Designing a nanobody against HypA

The target is the hydrogenase maturation factor HypA from a PVC group bacterium, a member of a family that helps deliver nickel to hydrogenases. The site considered here is a helical face and its neighboring loops.

Target sequence: MHEVSICQSVIESLYRELSCRNIPPQRVTRVVLAVGALRQVVPDFMQEAFRMLTRDTELDHCELELKIVPVSLECSHCRRTFPCERPTFQCPGCGSEEIMIRGGDGIALESISVETGHPGEEDGRCDA

Starting nanobody: EVQLVESGGGLVQAGGSLRLSCVASGIISSWIHNAWYRQPPGNERDWVATIFLEFPFYADSVKGRFTVSRDNAKNTLYLQMNSLEPEDTATYYCWDSSLKIWGQGTLVTVSS

Structure prediction before any mutation:
Amino acid sequence: MHEVSICQSVIESLYRELSCRNIPPQRVTRVVLAVGALRQVVPDFMQEAFRMLTRDTELDHCELELKIVPVSLECSHCRRTFPCERPTFQCPGCGSEEIMIRGGDGIALESISVETGHPGEEDGRCDA
Amino acid sequence: EVQLVESGGGLVQAGGSLRLSCVASGIISSWIHNAWYRQPPGNERDWVATIFLEFPFYADSVKGRFTVSRDNAKNTLYLQMNSLEPEDTATYYCWDSSLKIWGQGTLVTVSS
């Protein structure tokens, strides 16, 4: 399953980050995952996959929060950035068809909350 | 059928050391995510240490005194326990997160 493989990779990245920061995994209460819209994950399947992989481990009470990152495009010709609102292949500024993806195609650990998870204490991100 | 078998428990004086071993009696497809738990007499089972890939993690109560490690050539998980205290008295259990299986436990008694 697509979502299970993604969650497995996220959990491996999470443990690597926890080791780097010397944080015991049992103190982690919430993980925020930024998921690009182009990845087309099903949120309920992601939640179920995460629960299946964390149940009966030291992460048993950790909650997963998903943030969907919308697609953002950039014109290679004029460097204008714009959202992907229509199936168009032309820059709205100059008409160029040379468009690249600037956002919405990745998955990243955005933050990790621990038992003292105040707004200014969220940890760093892990890129895939 | 895979079984986890712990050994190395026993009676030891406070300040002493013990090394626990956990051996699989069958084929384990991977030693990726493993842990040690302990159950003190009359209490619930508590997390002690985890090894995920090469990364060890410890409960605050044992950090600096216990070391978890793995020998893949021997299919064995270890827990080195140093500077033992009476509060460490418990039955110690090996756990494999992939197979969701426990060992039978090995009793550690630390006398003052």

Residues are numbered sequentially along each chain, without an antibody numbering scheme. All structures and outcomes here are computed, so each statement about binding is a prediction from a modeled interface, not a measurement.

At the start, the nanobody's CDR2 loop lays Phe52, Phe55 and Phe57 along the target helix running from Ile11 to Ser19. Binder His33 and Thr50 hydrogen bond to target Glu58, while Trp95 and Lys100 in CDR3 bond to the backbone of the same target loop. Each variant is built on the best design so far and compared with it.

What happens when F52Y and F57T are made in CDR2?

Prediction: The effect is positive, and this variant becomes the best design so far. Binder Tyr52 keeps the old ring's contacts with target Ile11, Glu12 and Tyr15. The smaller binder Thr57 holds on to target Leu18 and Ser19 but gives up Tyr15 and Pro25. The backbone of binder Pro56 gains a hydrogen bond to target Ser19, while binder Trp95 loses target Asp56. Less bulk may let CDR2 settle against the helix, though neither mutation is tested alone.

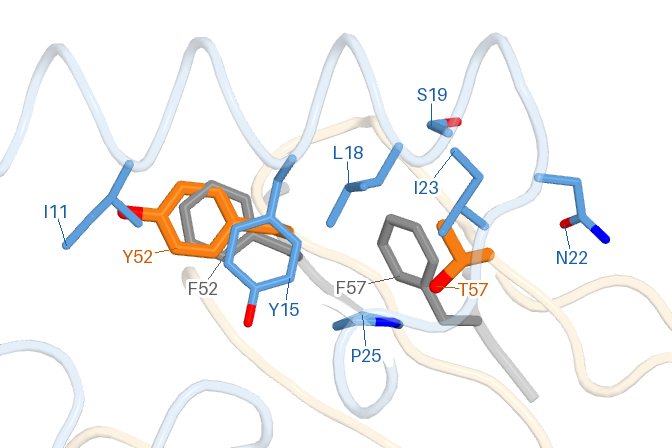
F52Y and F57T near target Ile11, Tyr15, Leu18 and Ser19, with old side chains in gray, new ones in orange and target residues in blue. Only one of the repeated predictions is pictured each time, with dashes for its possible hydrogen bonds; the text goes by what most predictions agree on, which may be fewer bonds.

How does the design respond to F55Y and Y58V, also in CDR2?

Prediction: The effect is about neutral, and neither mutation is kept. Binder Tyr55 rests on target Tyr15 and Arg16 just as phenylalanine does. Binder Val58 only grazes target Asn22, losing the backbone hydrogen bond that Tyr58 makes. Both changes could be minor, or they could offset each other.

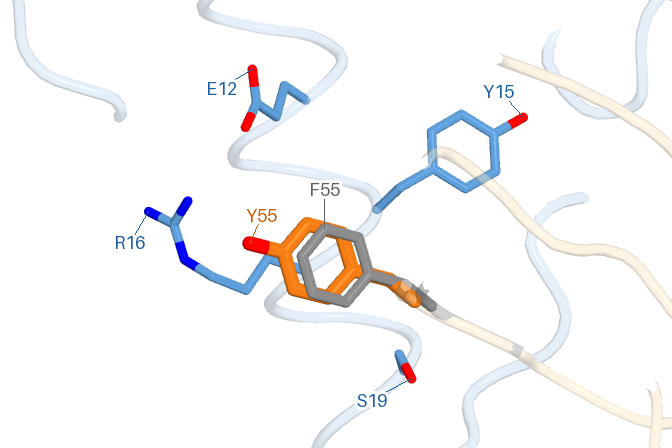
F55Y beside target Glu12, Tyr15, Arg16 and Ser19.

What if F55Y is paired with S97G in CDR3?

Prediction: This pairing has a positive effect and becomes the best design so far. Binder Tyr55 again lies on target Tyr15 and Arg16, and Gly97, like serine, hardly meets target Thr57. The contacts do not explain the gain. Glycine might ease the bend of CDR3, or tyrosine might suit the polar surroundings of Arg16.

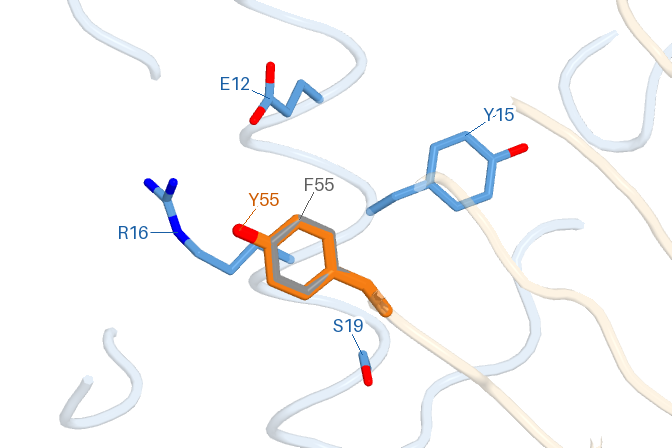
F55Y with target Tyr15 and Arg16, along with Glu12 and Ser19.

What do T50R and Y52F do to CDR2?

Prediction: The effect is strongly negative, and the model cannot place the nanobody reliably. Binder Thr50 normally hydrogen bonds to target Glu58. Arginine would complement that charge but may be too long for the space. Since the starting design accommodates Phe52, arginine is the likelier cause.

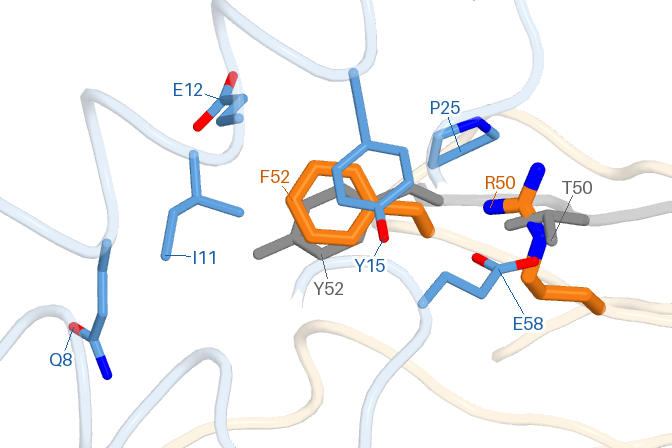
T50R and Y52F near target Ile11, Glu12, Tyr15 and Glu58.

How do H33G in CDR1 and G97Y in CDR3 fare?

Prediction: Together they have a large negative effect. Binder His33 hydrogen bonds to target Tyr15 and Glu58, linking helix and loop, whereas glycine makes no lasting contact. Binder Tyr97 and framework Trp47 form new hydrogen bonds to Glu58, but these apparently cannot replace that link. Binder Lys100 also ends up near the like charge of target Arg55.

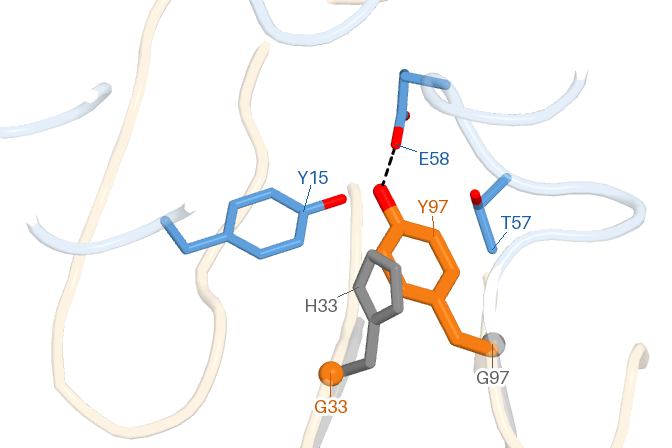
H33G and G97Y beside target Tyr15, Thr57 and Glu58.

What comes of T50P in CDR2 with W95V in CDR3?

Prediction: A strongly negative effect follows. Binder Pro50 touches target Pro25 and Glu58 but lacks threonine's hydroxyl for bonding to the glutamate. Binder Val95 loses the tryptophan's packing against target Thr57 and Glu58. Both mutations strip contacts from Glu58, so either could be responsible.

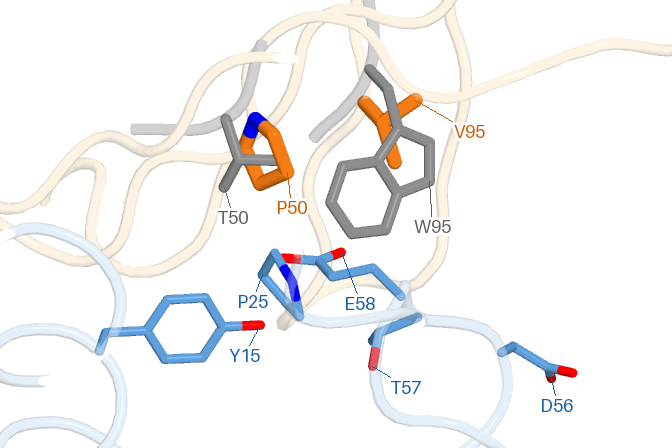
T50P and W95V near target Pro25, Thr57 and Glu58.

What is the result of Y55W and T57H in CDR2?

Prediction: The effect is essentially nil, so the best design so far stands. Binder Trp55 keeps target Arg16 but leaves Tyr15. Binder His57 adds packing on target Tyr15 and Pro25 and a hydrogen bond to the Tyr15 backbone, while binder Tyr58 loses its bond to target Asn22. Gains and losses may cancel.

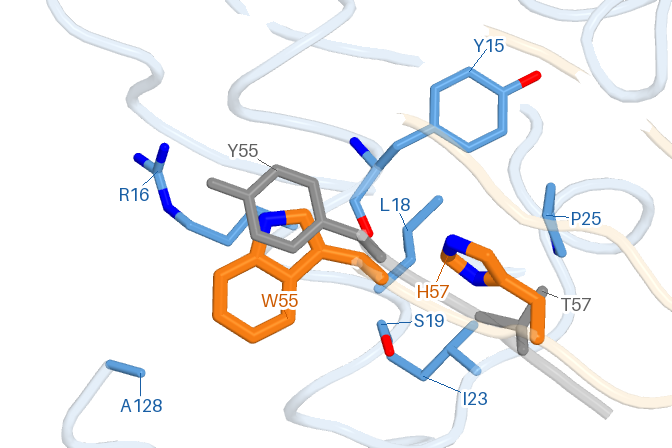
Y55W and T57H near target Tyr15, Arg16, Leu18, Ser19 and Pro25.

What about S29D in CDR1 and L53G in CDR2?

Prediction: They make little difference and are not carried forward. Binder position 29 has no stable contact with the target as either residue. Gly53 gives up leucine's contact with target Glu12, which binder Tyr55 now touches. The leucine therefore seems dispensable.

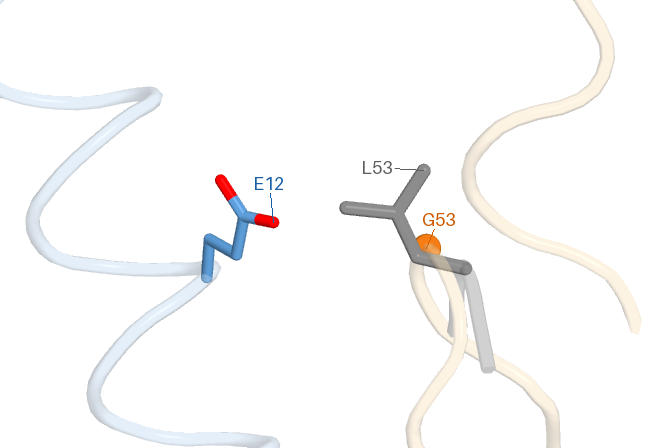
L53G beside target Glu12.

How does a variant with P56N in CDR2 and K100Y in CDR3 compare?

Prediction: The effect is sharply negative, with no dependable docking arrangement. In the best design so far, binder Lys100 hydrogen bonds to the backbone of target Met52 and Arg55, and the Pro56 backbone bonds to target Ser19. Tyrosine may be a poor substitute for a flexible amine that suits backbone carbonyls, and losing proline may loosen CDR2.

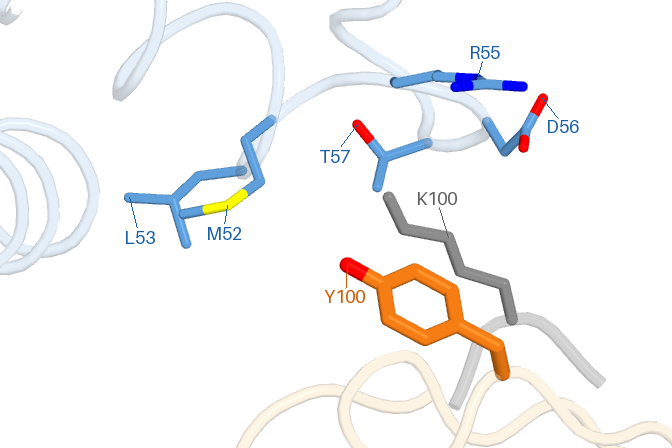
K100Y near target Met52, Arg55 and Asp56.

What follows from Y55H and P56D in CDR2?

Prediction: The effect is negative. Binder His55 still touches target Tyr15 and Arg16, and binder Asp56 keeps the backbone bond to target Ser19, so the contacts leave the decline unexplained. A smaller ring or a less rigid loop could contribute.

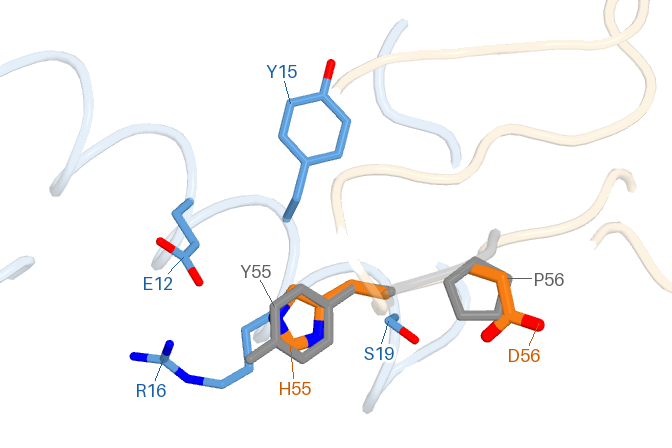
Y55H and P56D beside target Tyr15, Arg16 and Ser19.

How do L53F and Y55G affect CDR2?

Prediction: Their effect is strongly negative. Binder Phe53 touches target Glu12 as leucine does, but Gly55 loses target Tyr15 and Arg16 and merely brushes Ser19. The nanobody shifts on the target, suggesting that the ring at position 55 helps seat it.

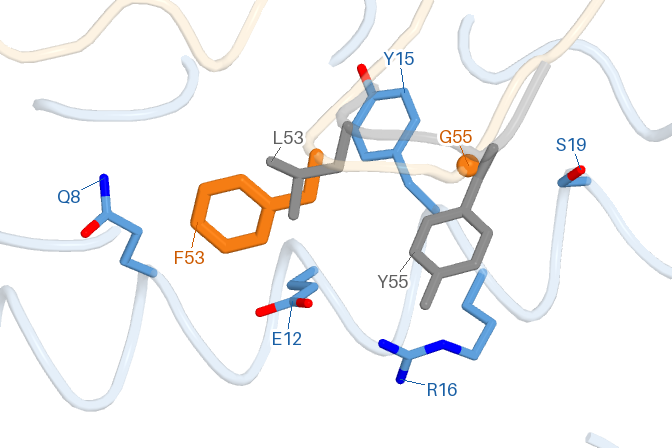
L53F and Y55G near target Glu12, Tyr15, Arg16 and Ser19.

And if L53F comes with Y52V in the same loop?

Prediction: Here the effect is negative. Binder Phe53 again meets target Glu12, while Val52 keeps only target Tyr15, losing Ile11 and Glu12. The hydrogen bonds from binder His33 to target Tyr15 and from binder Tyr58 to target Asn22 also disappear. Valine is probably too short to span this stretch of helix.

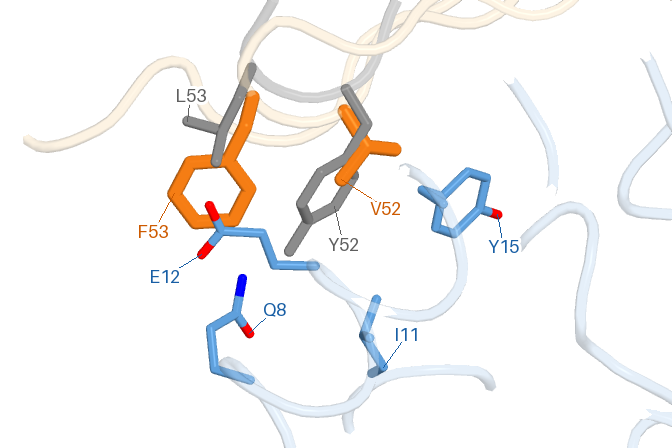
Y52V and L53F beside target Ile11, Glu12 and Tyr15.

What do H33N in CDR1 and P56T in CDR2 bring?

Prediction: The pair has a negative effect. Binder Asn33 can form hydrogen bonds in principle, yet it scarcely reaches target Tyr15, Thr57 and Glu58. Binder Thr56 preserves the backbone bond to target Ser19, and binder Lys100 sits near the like charge of target Arg55. Histidine's reach seems to matter, although losing proline may also count.

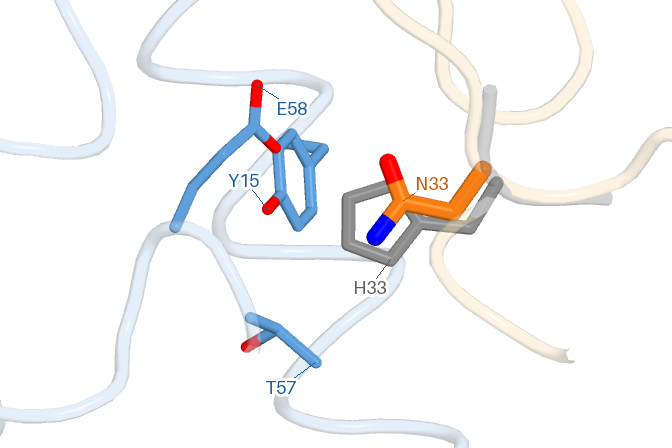
H33N beside target Tyr15, Thr57 and Glu58.

What happens with Y52G and Y55I in CDR2?

Prediction: The effect is heavily negative, and no trustworthy placement emerges. The variant removes both binder tyrosines that cover target Ile11, Glu12, Tyr15 and Arg16. Glycine has no side chain, and branched isoleucine probably cannot reproduce a flat ring's packing.

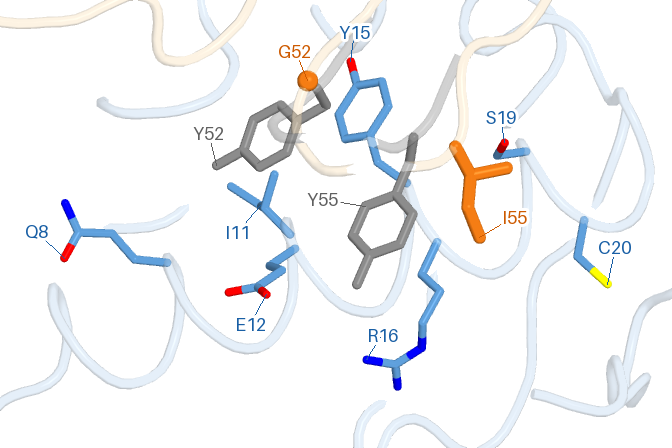
Y52G and Y55I, overlaid on the earlier design's pose, near target Ile11, Glu12, Tyr15 and Arg16.

How do Y52M in CDR2 and K100Y in CDR3 perform?

Prediction: They have a large negative effect, leaving the nanobody's position uncertain. Flexible methionine replaces the ring against target Ile11, Glu12 and Tyr15, and tyrosine replaces the lysine that bonds to the target backbone. Both variants containing K100Y lose a reliable placement, which casts suspicion on it without isolating it.

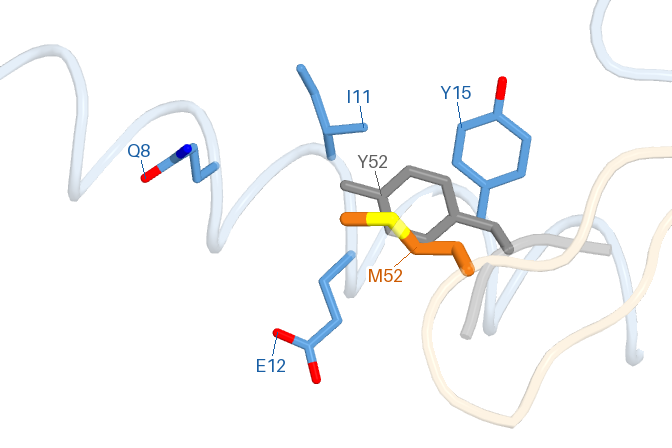
Y52M near target Gln8, Ile11, Glu12 and Tyr15.

What is the effect of Y52N in CDR2 with G97S in CDR3?

Prediction: It is strongly negative. Binder Asn52 keeps only target Tyr15, the nanobody shifts, and binder Trp95 loses target Thr57. Binder Ser97 hardly touches the target and is present in earlier designs that dock, so the lost ring is the likelier cause.

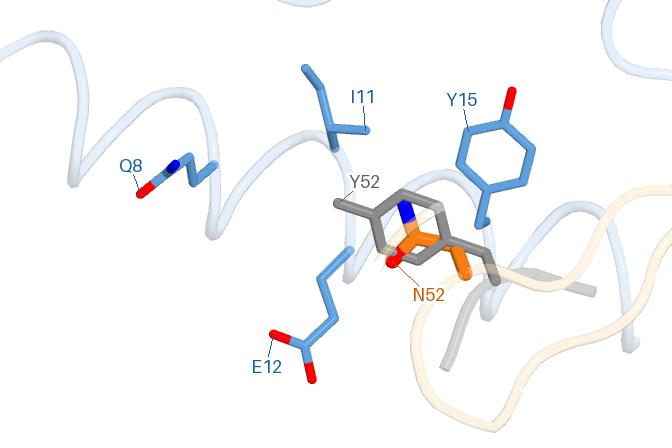
Y52N beside target Gln8, Ile11, Glu12 and Tyr15.

The best design overall carries F52Y, F55Y, F57T and S97G. Its predicted binding is far better than that of the starting nanobody, and the modeled interface is moderately confident.

Final sequence: EVQLVESGGGLVQAGGSLRLSCVASGIISSWIHNAWYRQPPGNERDWVATIYLEYPTYADSVKGRFTVSRDNAKNTLYLQMNSLEPEDTATYYCWDGSLKIWGQGTLVTVSS

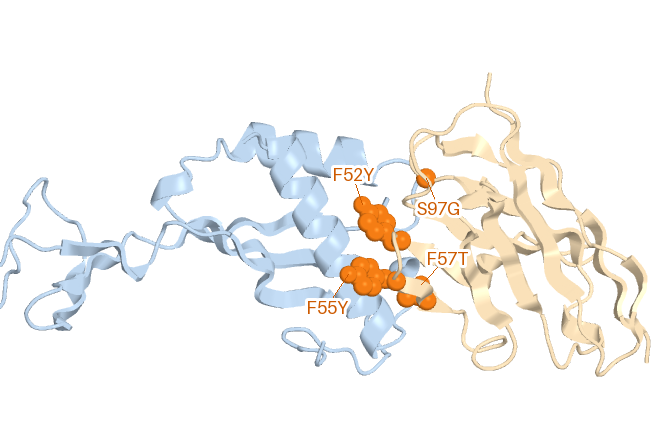
The final complex, with the target in pale blue, the binder in pale orange and side chains that differ from the start as orange spheres.

What does this target want from a binder?

The predictions favor large aromatic side chains at binder positions 52 and 55, tyrosines in the best design, covering target Ile11, Glu12, Tyr15 and Arg16. Around target Glu58 they favor hydrogen bonds from binder His33 and Thr50 and the broad surface of Trp95, with Lys100 reaching the nearby target backbone. Binder Pro56 and a small residue at position 97 are worth keeping, while positions 29, 53, 57 and 58 appear more tolerant.

The predictions argue against nonaromatic residues at binder positions 52 and 55, smaller ones at 33 and 95, arginine or proline at 50, and tyrosine at 100. Because every variant carries paired mutations, these preferences for individual positions remain inferences.